Interviewer: The target is a DUF2829 domain-containing protein from Bacillota.

Target sequence: MKFERAFKFMQAGEKIKLPSWGGYWYWDDEKKTVIMHTKDGKEMDIRETERVIYTLSNIFDDGWVLADEENCPELGGVATFGFDEAVKYLKRGFKVKRKGWNGKDQYIELATNVSFKTPNDEVINVDHADMGNKAVAFHGTSGIQLGWLVSQSDMLSNDWIFVED

Starting binder: NKDKKILKKLLKKYKELIKEIHEFLQKILERLANSDDDDDDEKEEEFNLFKKESLKFKKELKNIEKKIIIILKALE

In silico complex, binder last:
Amino acid sequence: MKFERAFKFMQAGEKIKLPSWGGYWYWDDEKKTVIMHTKDGKEMDIRETERVIYTLSNIFDDGWVLADEENCPELGGVATFGFDEAVKYLKRGFKVKRKGWNGKDQYIELATNVSFKTPNDEVINVDHADMGNKAVAFHGTSGIQLGWLVSQSDMLSNDWIFVED
Amino acid sequence: NKDKKILKKLLKKYKELIKEIHEFLQKILERLANSDDDDDDEKEEEFNLFKKESLKFKKELKNIEKKIIIILKALE
């Protein structure tokens, strides 16, 4: 959401953050200001920011979300990231998932050296002009699907997280 | 000595610009805190003007920082 909408939530007592943040911002109704709660647990008045360019860039970012115990490290959660970063981590060999996926142990990872065996016992090594011998594997509740089917919701979401192990 | 005098002027301008940006942040907070809930079109237009003003502040600050860096290198 845009900051002007997120600000209304802050005035109602909510905490807000950008998805990658360890910390959050909240409204101090006594001081009539935004308090920046950093990833290190320090609190600062936004009007006294030392990082003026960074603070201004954040205000005009359109990725604001409500901060809670699931998405904010300073509230006991985990930071999330967008699909561009999820693809980057996939290519580096990390396992990633949407936080909003309801199935236990659902995640995606990069498969390499992909091959298959025909019903006539012939082994075919995958070799694609653009992808080489690689595919994205989806680990679902019913098993592994080689060739994950990405949705627009998956591409446009900012709730991507790492899977441990 | 002349370069030190220029540096002192630039540092003064830098501090004044930081103060202007802090006052600009206060202005944004006051407008958002005092806005009506039901007039999204006027709020969006005003917030876009704040965004434009923010870009001017970023440019001015980067220009002063560049000049300070040049003078500091000349004093080495």
């Amino acid at each position: 959401m845009k900051f002007e909408r997120a600000f209304k939530f802050m005035q109602a007592g909510e905490k807000i953050k950008l998805p990658s943040w360890g910390g959050y911002w909240y409204w101090d109704d006594e001081k009539k200001t935004v308090i920046m709660h950093t990833k290190d647990g320090k609190e600062m008045d936004i009007r006294e920011t030392e990082r003026v360019i960074y603070t201004l860039s954040n205000i005009f970012d359109d990725g604001w979300v409500l901060a809670d115990e699931e998405n904010c490290p300073e509230l006991g959660g985990v930071a999330t990231f967008g699909f561009d970063e999820a693809v980057k981590y996939l290519k580096r060999g990390f396992k990633v998932k949407r936080k909003g996926w309801n199935g236990k142990d659902q995640y995606i990872e990069l498969a390499t050296n992909v091959s298959f065996k025909t019903p006539n016992d012939e082994v075919i090594n995958v070799d694609h002009a653009d992808m080489g011998n690689k595919a994205v594997a989806f680990h679902g509740t019913s098993g592994i699907q080689l060739g994950w089917l990405v949705s627009q919701s998956d591409m446009l979401s900012n709730d991507w997280i790492f899977v441990e192990d | 000595n002349k370069d030190k005098k220029i540096l002192k002027k630039l540092l003064k301008k830098y501090k004044e610009l930081i103060k202007e940006i802090h006052e600009f942040l206060q202005k944004i907070l006051e407008r958002l805190a005092n806005s009506d809930d039901d007039d999204d079109d006027e709020k969006e237009e005003e917030f876009n003007l704040f965004k434009k003003e923010s870009l001017k502040f970023k440019k001015e600050l980067k220009n002063i920082e560049k000049k300070i860096i040049i003078i500091l290198k000349a004093l080495e």

Designer: All structures and binding outcomes here are computed predictions, not measurements.

Interviewer: Should I expect A33Y with D37Y to leave binding intact, or change it?

Designer: Leave it intact, by the prediction. In the binder's first helix, A33 touches target F7 and W27 and makes a backbone hydrogen bond to Q11. Tyrosine keeps the aromatic contacts but trades that bond for one to target K32. In the binder's loop, Y37 rests against target K8, which aspartate only grazed. The starting design remains the running best.

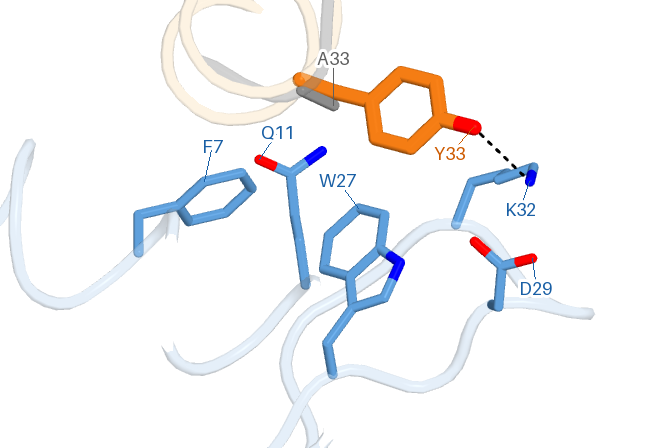
A33Y near target F7, Q11, W27 and K32, with the old side chain gray, the new one orange and target residues blue. In every panel, a dashed line is a polar contact in that particular model; the text goes by what most predictions agree on, which may be fewer bonds.

Interviewer: Do L32Y and A33F impair binding?

Designer: Yes, predicted binding is impaired. Y32 meets the same target residues as leucine: F3, E4 and F7. F33 reaches further, to target T33, V34 and R47, but loses the Q11 bond, and binder H22 no longer lies against target R47 and E48. Two adjacent rings may displace the helix, though neither can be blamed alone.

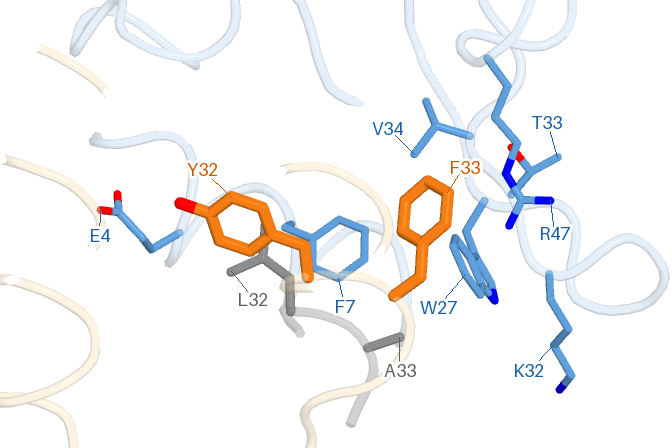
A33F and L32Y near target E4, F7, W27, T33, V34 and R47.

Interviewer: Do L29I and L32Q make the binder stick better?

Designer: No, predicted binding stays roughly where it was. Isoleucine at 29 keeps target I46 and exchanges T33 and R47 for F7, W27 and V34. The polar Q32 retains only target F7. New hydrophobic contacts at one position may offset losses at the other.

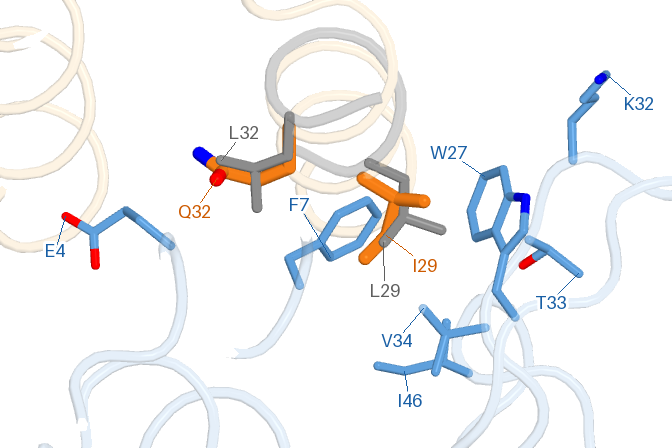
L29I and L32Q near target F7, W27, V34 and I46.

Interviewer: Which direction does binding move with I18V and K58A?

Designer: Nowhere; the prediction stays flat. The shorter V18 still reaches target V52. In the binder's second helix, A58 still touches target I53 but gives up lysine's hydrogen bond to S57, which suggests that bond contributes little.

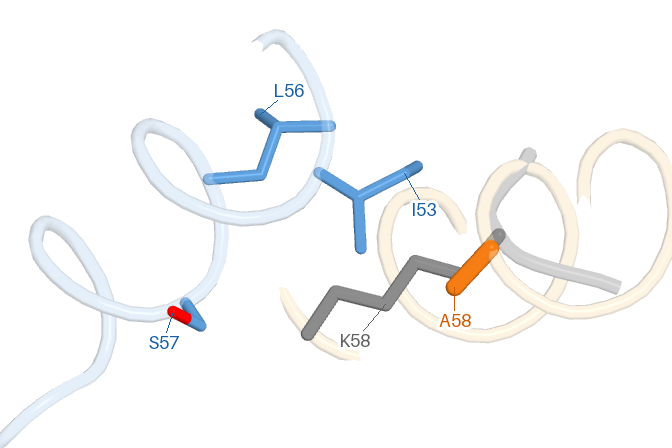
K58A near target I53, L56 and S57.

Interviewer: Would H22S with F47M preserve binding or change it?

Designer: Preserve it, in the model. Binder H22 hydrogen-bonds to the backbone of target loop residues R47 and T49, whereas serine only brushes R47 and V52. In the second helix, methionine keeps target E4 and F60 but loses phenylalanine's contacts with F3 and I59. Small gains elsewhere, such as binder L25 meeting target T55, may compensate.

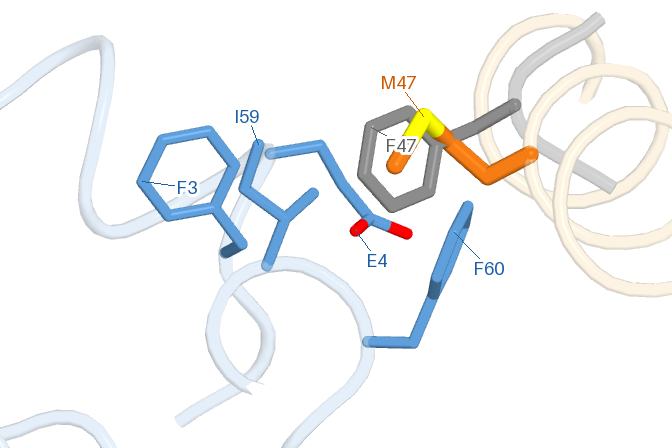
F47M near target F3, E4, I59 and F60.

Interviewer: Is binding impaired by A33W and E44H?

Designer: Yes, it is predicted to weaken. W33 retains target F7, W27 and the backbone bond to Q11. In the second helix, H44 replaces a salt bridge to target K2 with a hydrogen bond to E4. The lost charge pair or tryptophan's bulk could be responsible, but this variant cannot separate them.

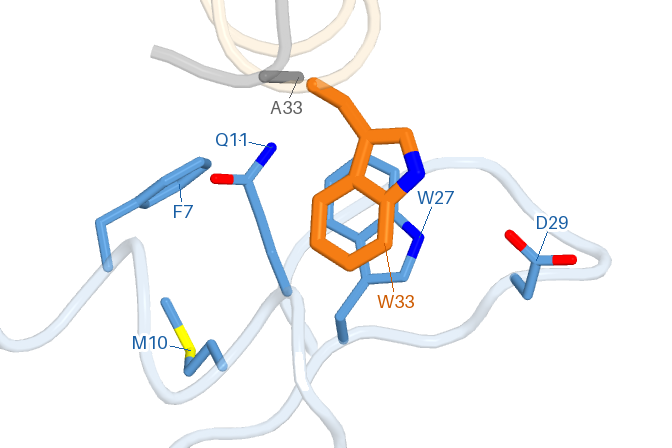
A33W near target F7, Q11 and W27.

Interviewer: Does H22K with F47M give a better grip?

Designer: No, the computed grip is about the same. K22 touches target V52 without bonding to the loop backbone, and M47 contacts only target F60. Twice now, losing histidine's hydrogen bonds and the ring at 47 has been tolerated. We are still working from the starting design.

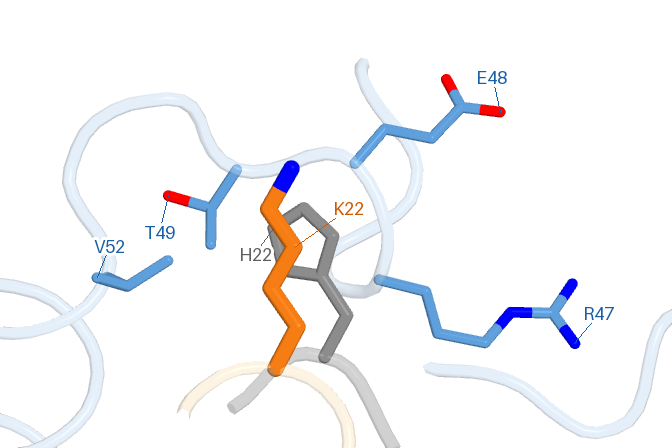
H22K near target R47, E48, T49 and V52.

Interviewer: Which way does binding go with L29V and S54L?

Designer: Sharply downward, in the prediction. V29 loses target T33, I46 and R47 and touches only W27. In the second helix, L54 adds target L56 to serine's contact with F60. Binder H22 also loses its bond to target R47, and binder F47 leaves target F3. Since isoleucine was tolerated at 29 and kept I46, valine may be too short, though L54 could also contribute.

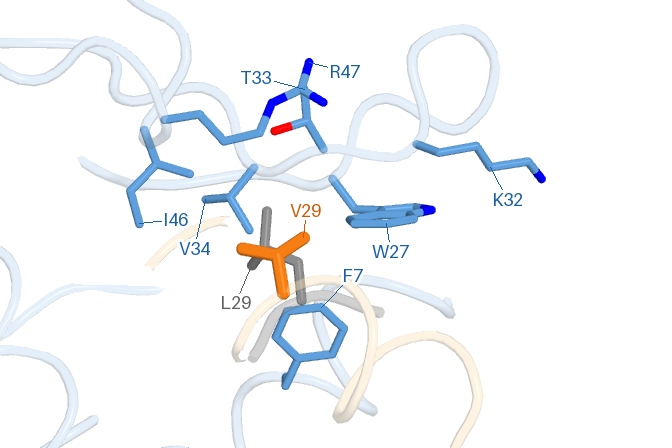
L29V near target W27, T33, I46 and R47.

Interviewer: Should I expect A33R and K58L to leave binding intact?

Designer: No, expect a large change for the worse. The model cannot place the binder reliably, so there are no new contacts to interpret. Arginine would bring a charge to where A33 meets target F7 and W27, and leucine cannot make K58's bond to target S57. Alanine was tolerated at 58, so losing that bond seems an unlikely explanation by itself.

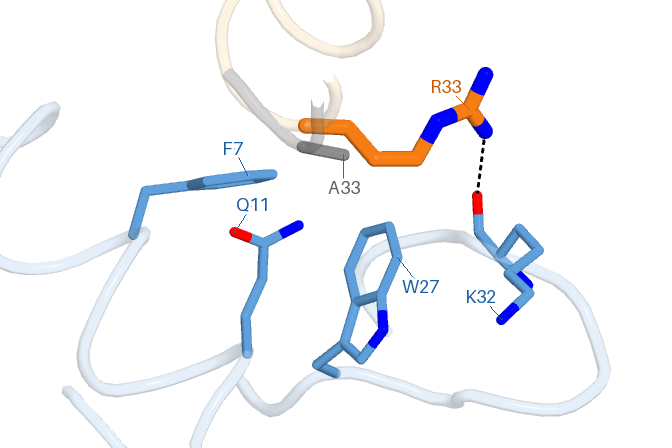
A33R near target F7, Q11, W27 and K32.

Interviewer: Do H22R and S54F impair binding?

Designer: No, they improve predicted binding. R22 preserves the hydrogen bonds to the backbone of target R47 and T49. Where serine touched only target F60, F54 spreads across I53, L56, S57 and F60. A broad nonpolar ring suits that largely hydrophobic helix face and plausibly supplies the gain, although neither edit is isolated. Both carry forward in the new running best.

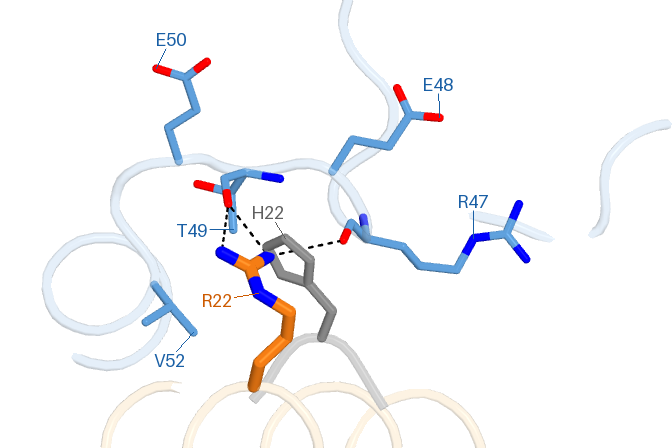
H22R near target R47, E48, T49 and V52.

Interviewer: Does that design stick better with E44L and F54H?

Designer: No, predicted binding gets worse. L44 loses the salt bridge to target K2 and finds no lasting partner. H54 touches the same residues as phenylalanine and even adds a hydrogen bond to target S57, but its smaller, more polar ring may suit this hydrophobic patch less well. Either edit could contribute.

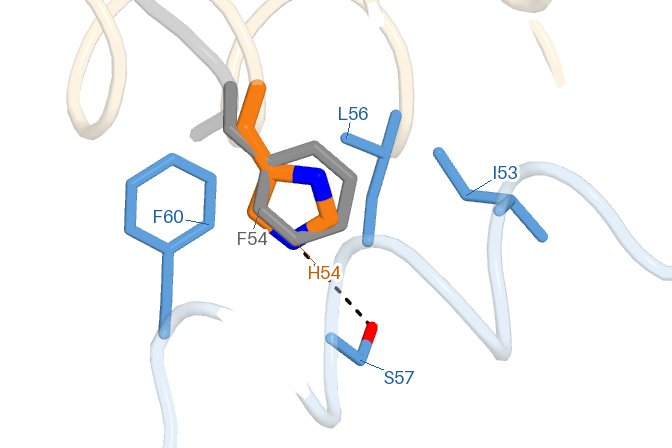
F54H near target I53, L56, S57 and F60.

Interviewer: Where does binding move with F24Y and E44Y?

Designer: Downward, as modelled. In the first helix, F24 rests against target L56, but tyrosine makes no stable contact, perhaps because its hydroxyl fits poorly there. Y44 lies against target K2 and E4 without the charge needed for a salt bridge. Each edit gives something up.

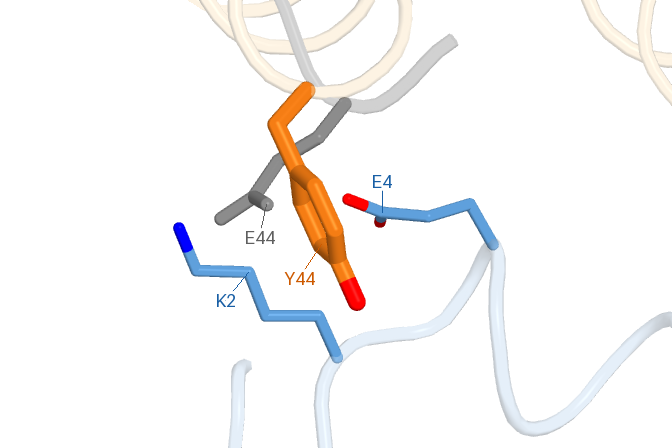
E44Y near target K2 and E4.

Interviewer: Would E44I with F54Y change binding?

Designer: It is predicted to stay intact, so the running best stands. I44 has no lasting target contact, while Y54 covers the same patch as phenylalanine. The salt bridge to target K2 therefore appears dispensable here. Beside the E44L and F54H variant, this hints that a large ring at 54 matters more, though the replacements at 44 also differ.

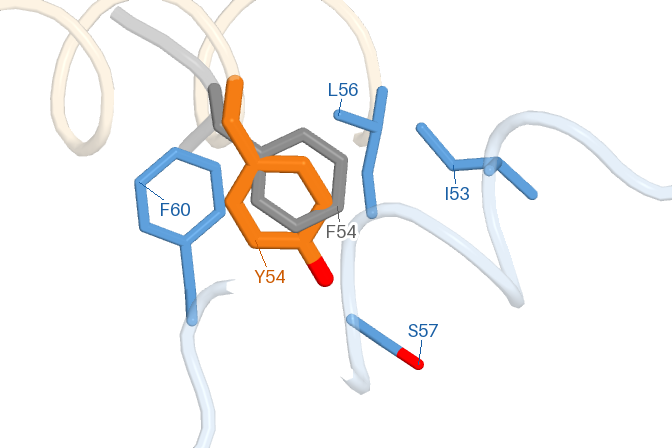
F54Y near target I53, L56, S57 and F60.

Interviewer: Is binding impaired by K43L and F47M?

Designer: No, the prediction improves. In the second helix, K43 sits close to target K8, pairing two positive charges. Leucine removes that repulsion and settles against target E4. M47 keeps target E4 and F60 while losing F3 and I59. Earlier variants containing F47M were neutral, which points toward K43L, though their other edits differed. Both join the running best.

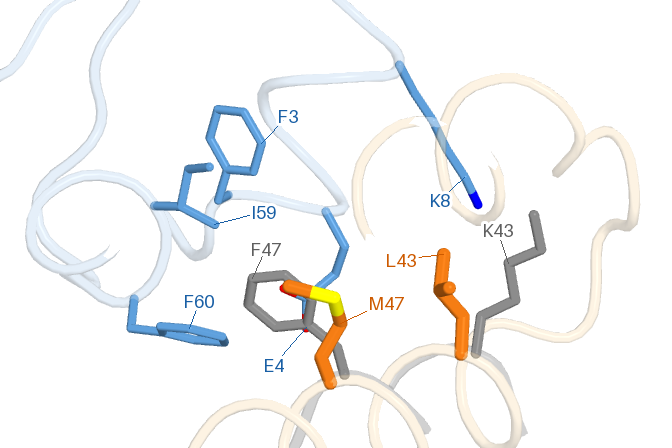
F47M and K43L near target F3, E4, K8, I59 and F60.

Interviewer: Do I21E and L32N make it stick better?

Designer: No, predicted binding stays roughly level, and neither is kept. In the first helix, E21 retains target I53 and exchanges V52 for L56, while N32 keeps leucine's contacts with target F3, E4 and F7. The contacts don't explain why polar replacements cost so little on these hydrophobic surfaces.

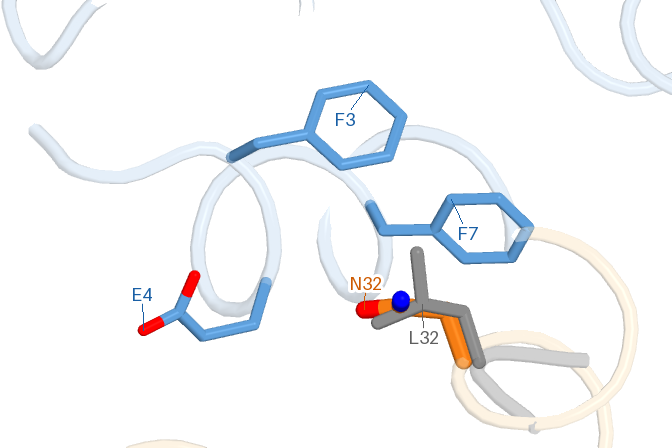
L32N near target F3, E4 and F7.

Interviewer: Which design is best overall?

Designer: The one carrying H22R, K43L, F47M and S54F. It is predicted to bind better than the start, with a confidently modelled interface.

Final binder: NKDKKILKKLLKKYKELIKEIREFLQKILERLANSDDDDDDELEEEMNLFKKEFLKFKKELKNIEKKIIIILKALE

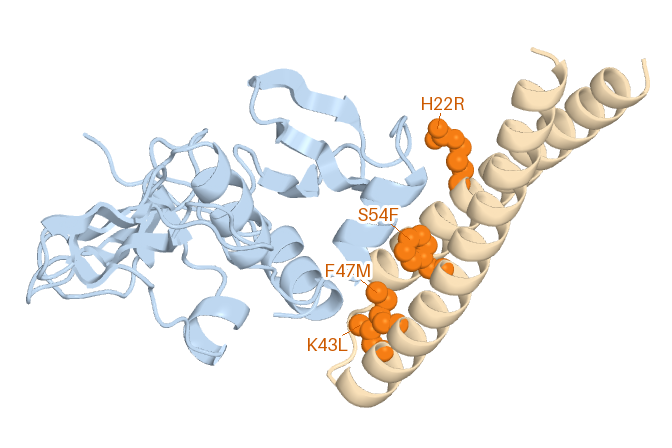
The final complex, with the target pale blue, the binder pale orange and side chains that differ from the start as orange spheres.

Interviewer: What does this target want from a binder?

Designer: The predictions favor broad hydrophobic coverage of target V52, I53, L56 and F60. Binder I21, F24, L25, M47 and F50 supply much of it, together with a large ring at 54, either phenylalanine or tyrosine. Leucine or isoleucine at binder 29 reaches target I46, while L32 and a small A33 cover target F7.

Around the edges, they favor an uncharged residue at binder 43, avoiding a positive charge beside target K8. Binder R22 bonds to the target's loop backbone and E44 pairs with target K2, but some variants manage without each interaction. Binder positions 21, 32 and 58 also tolerate some change.

They argue for caution with L29V, S54L, F54H, F24Y, L32Y, and phenylalanine, tryptophan or arginine at 33. Each appears only in variants with weaker predicted binding, but always with a second edit, so its individual effect remains uncertain.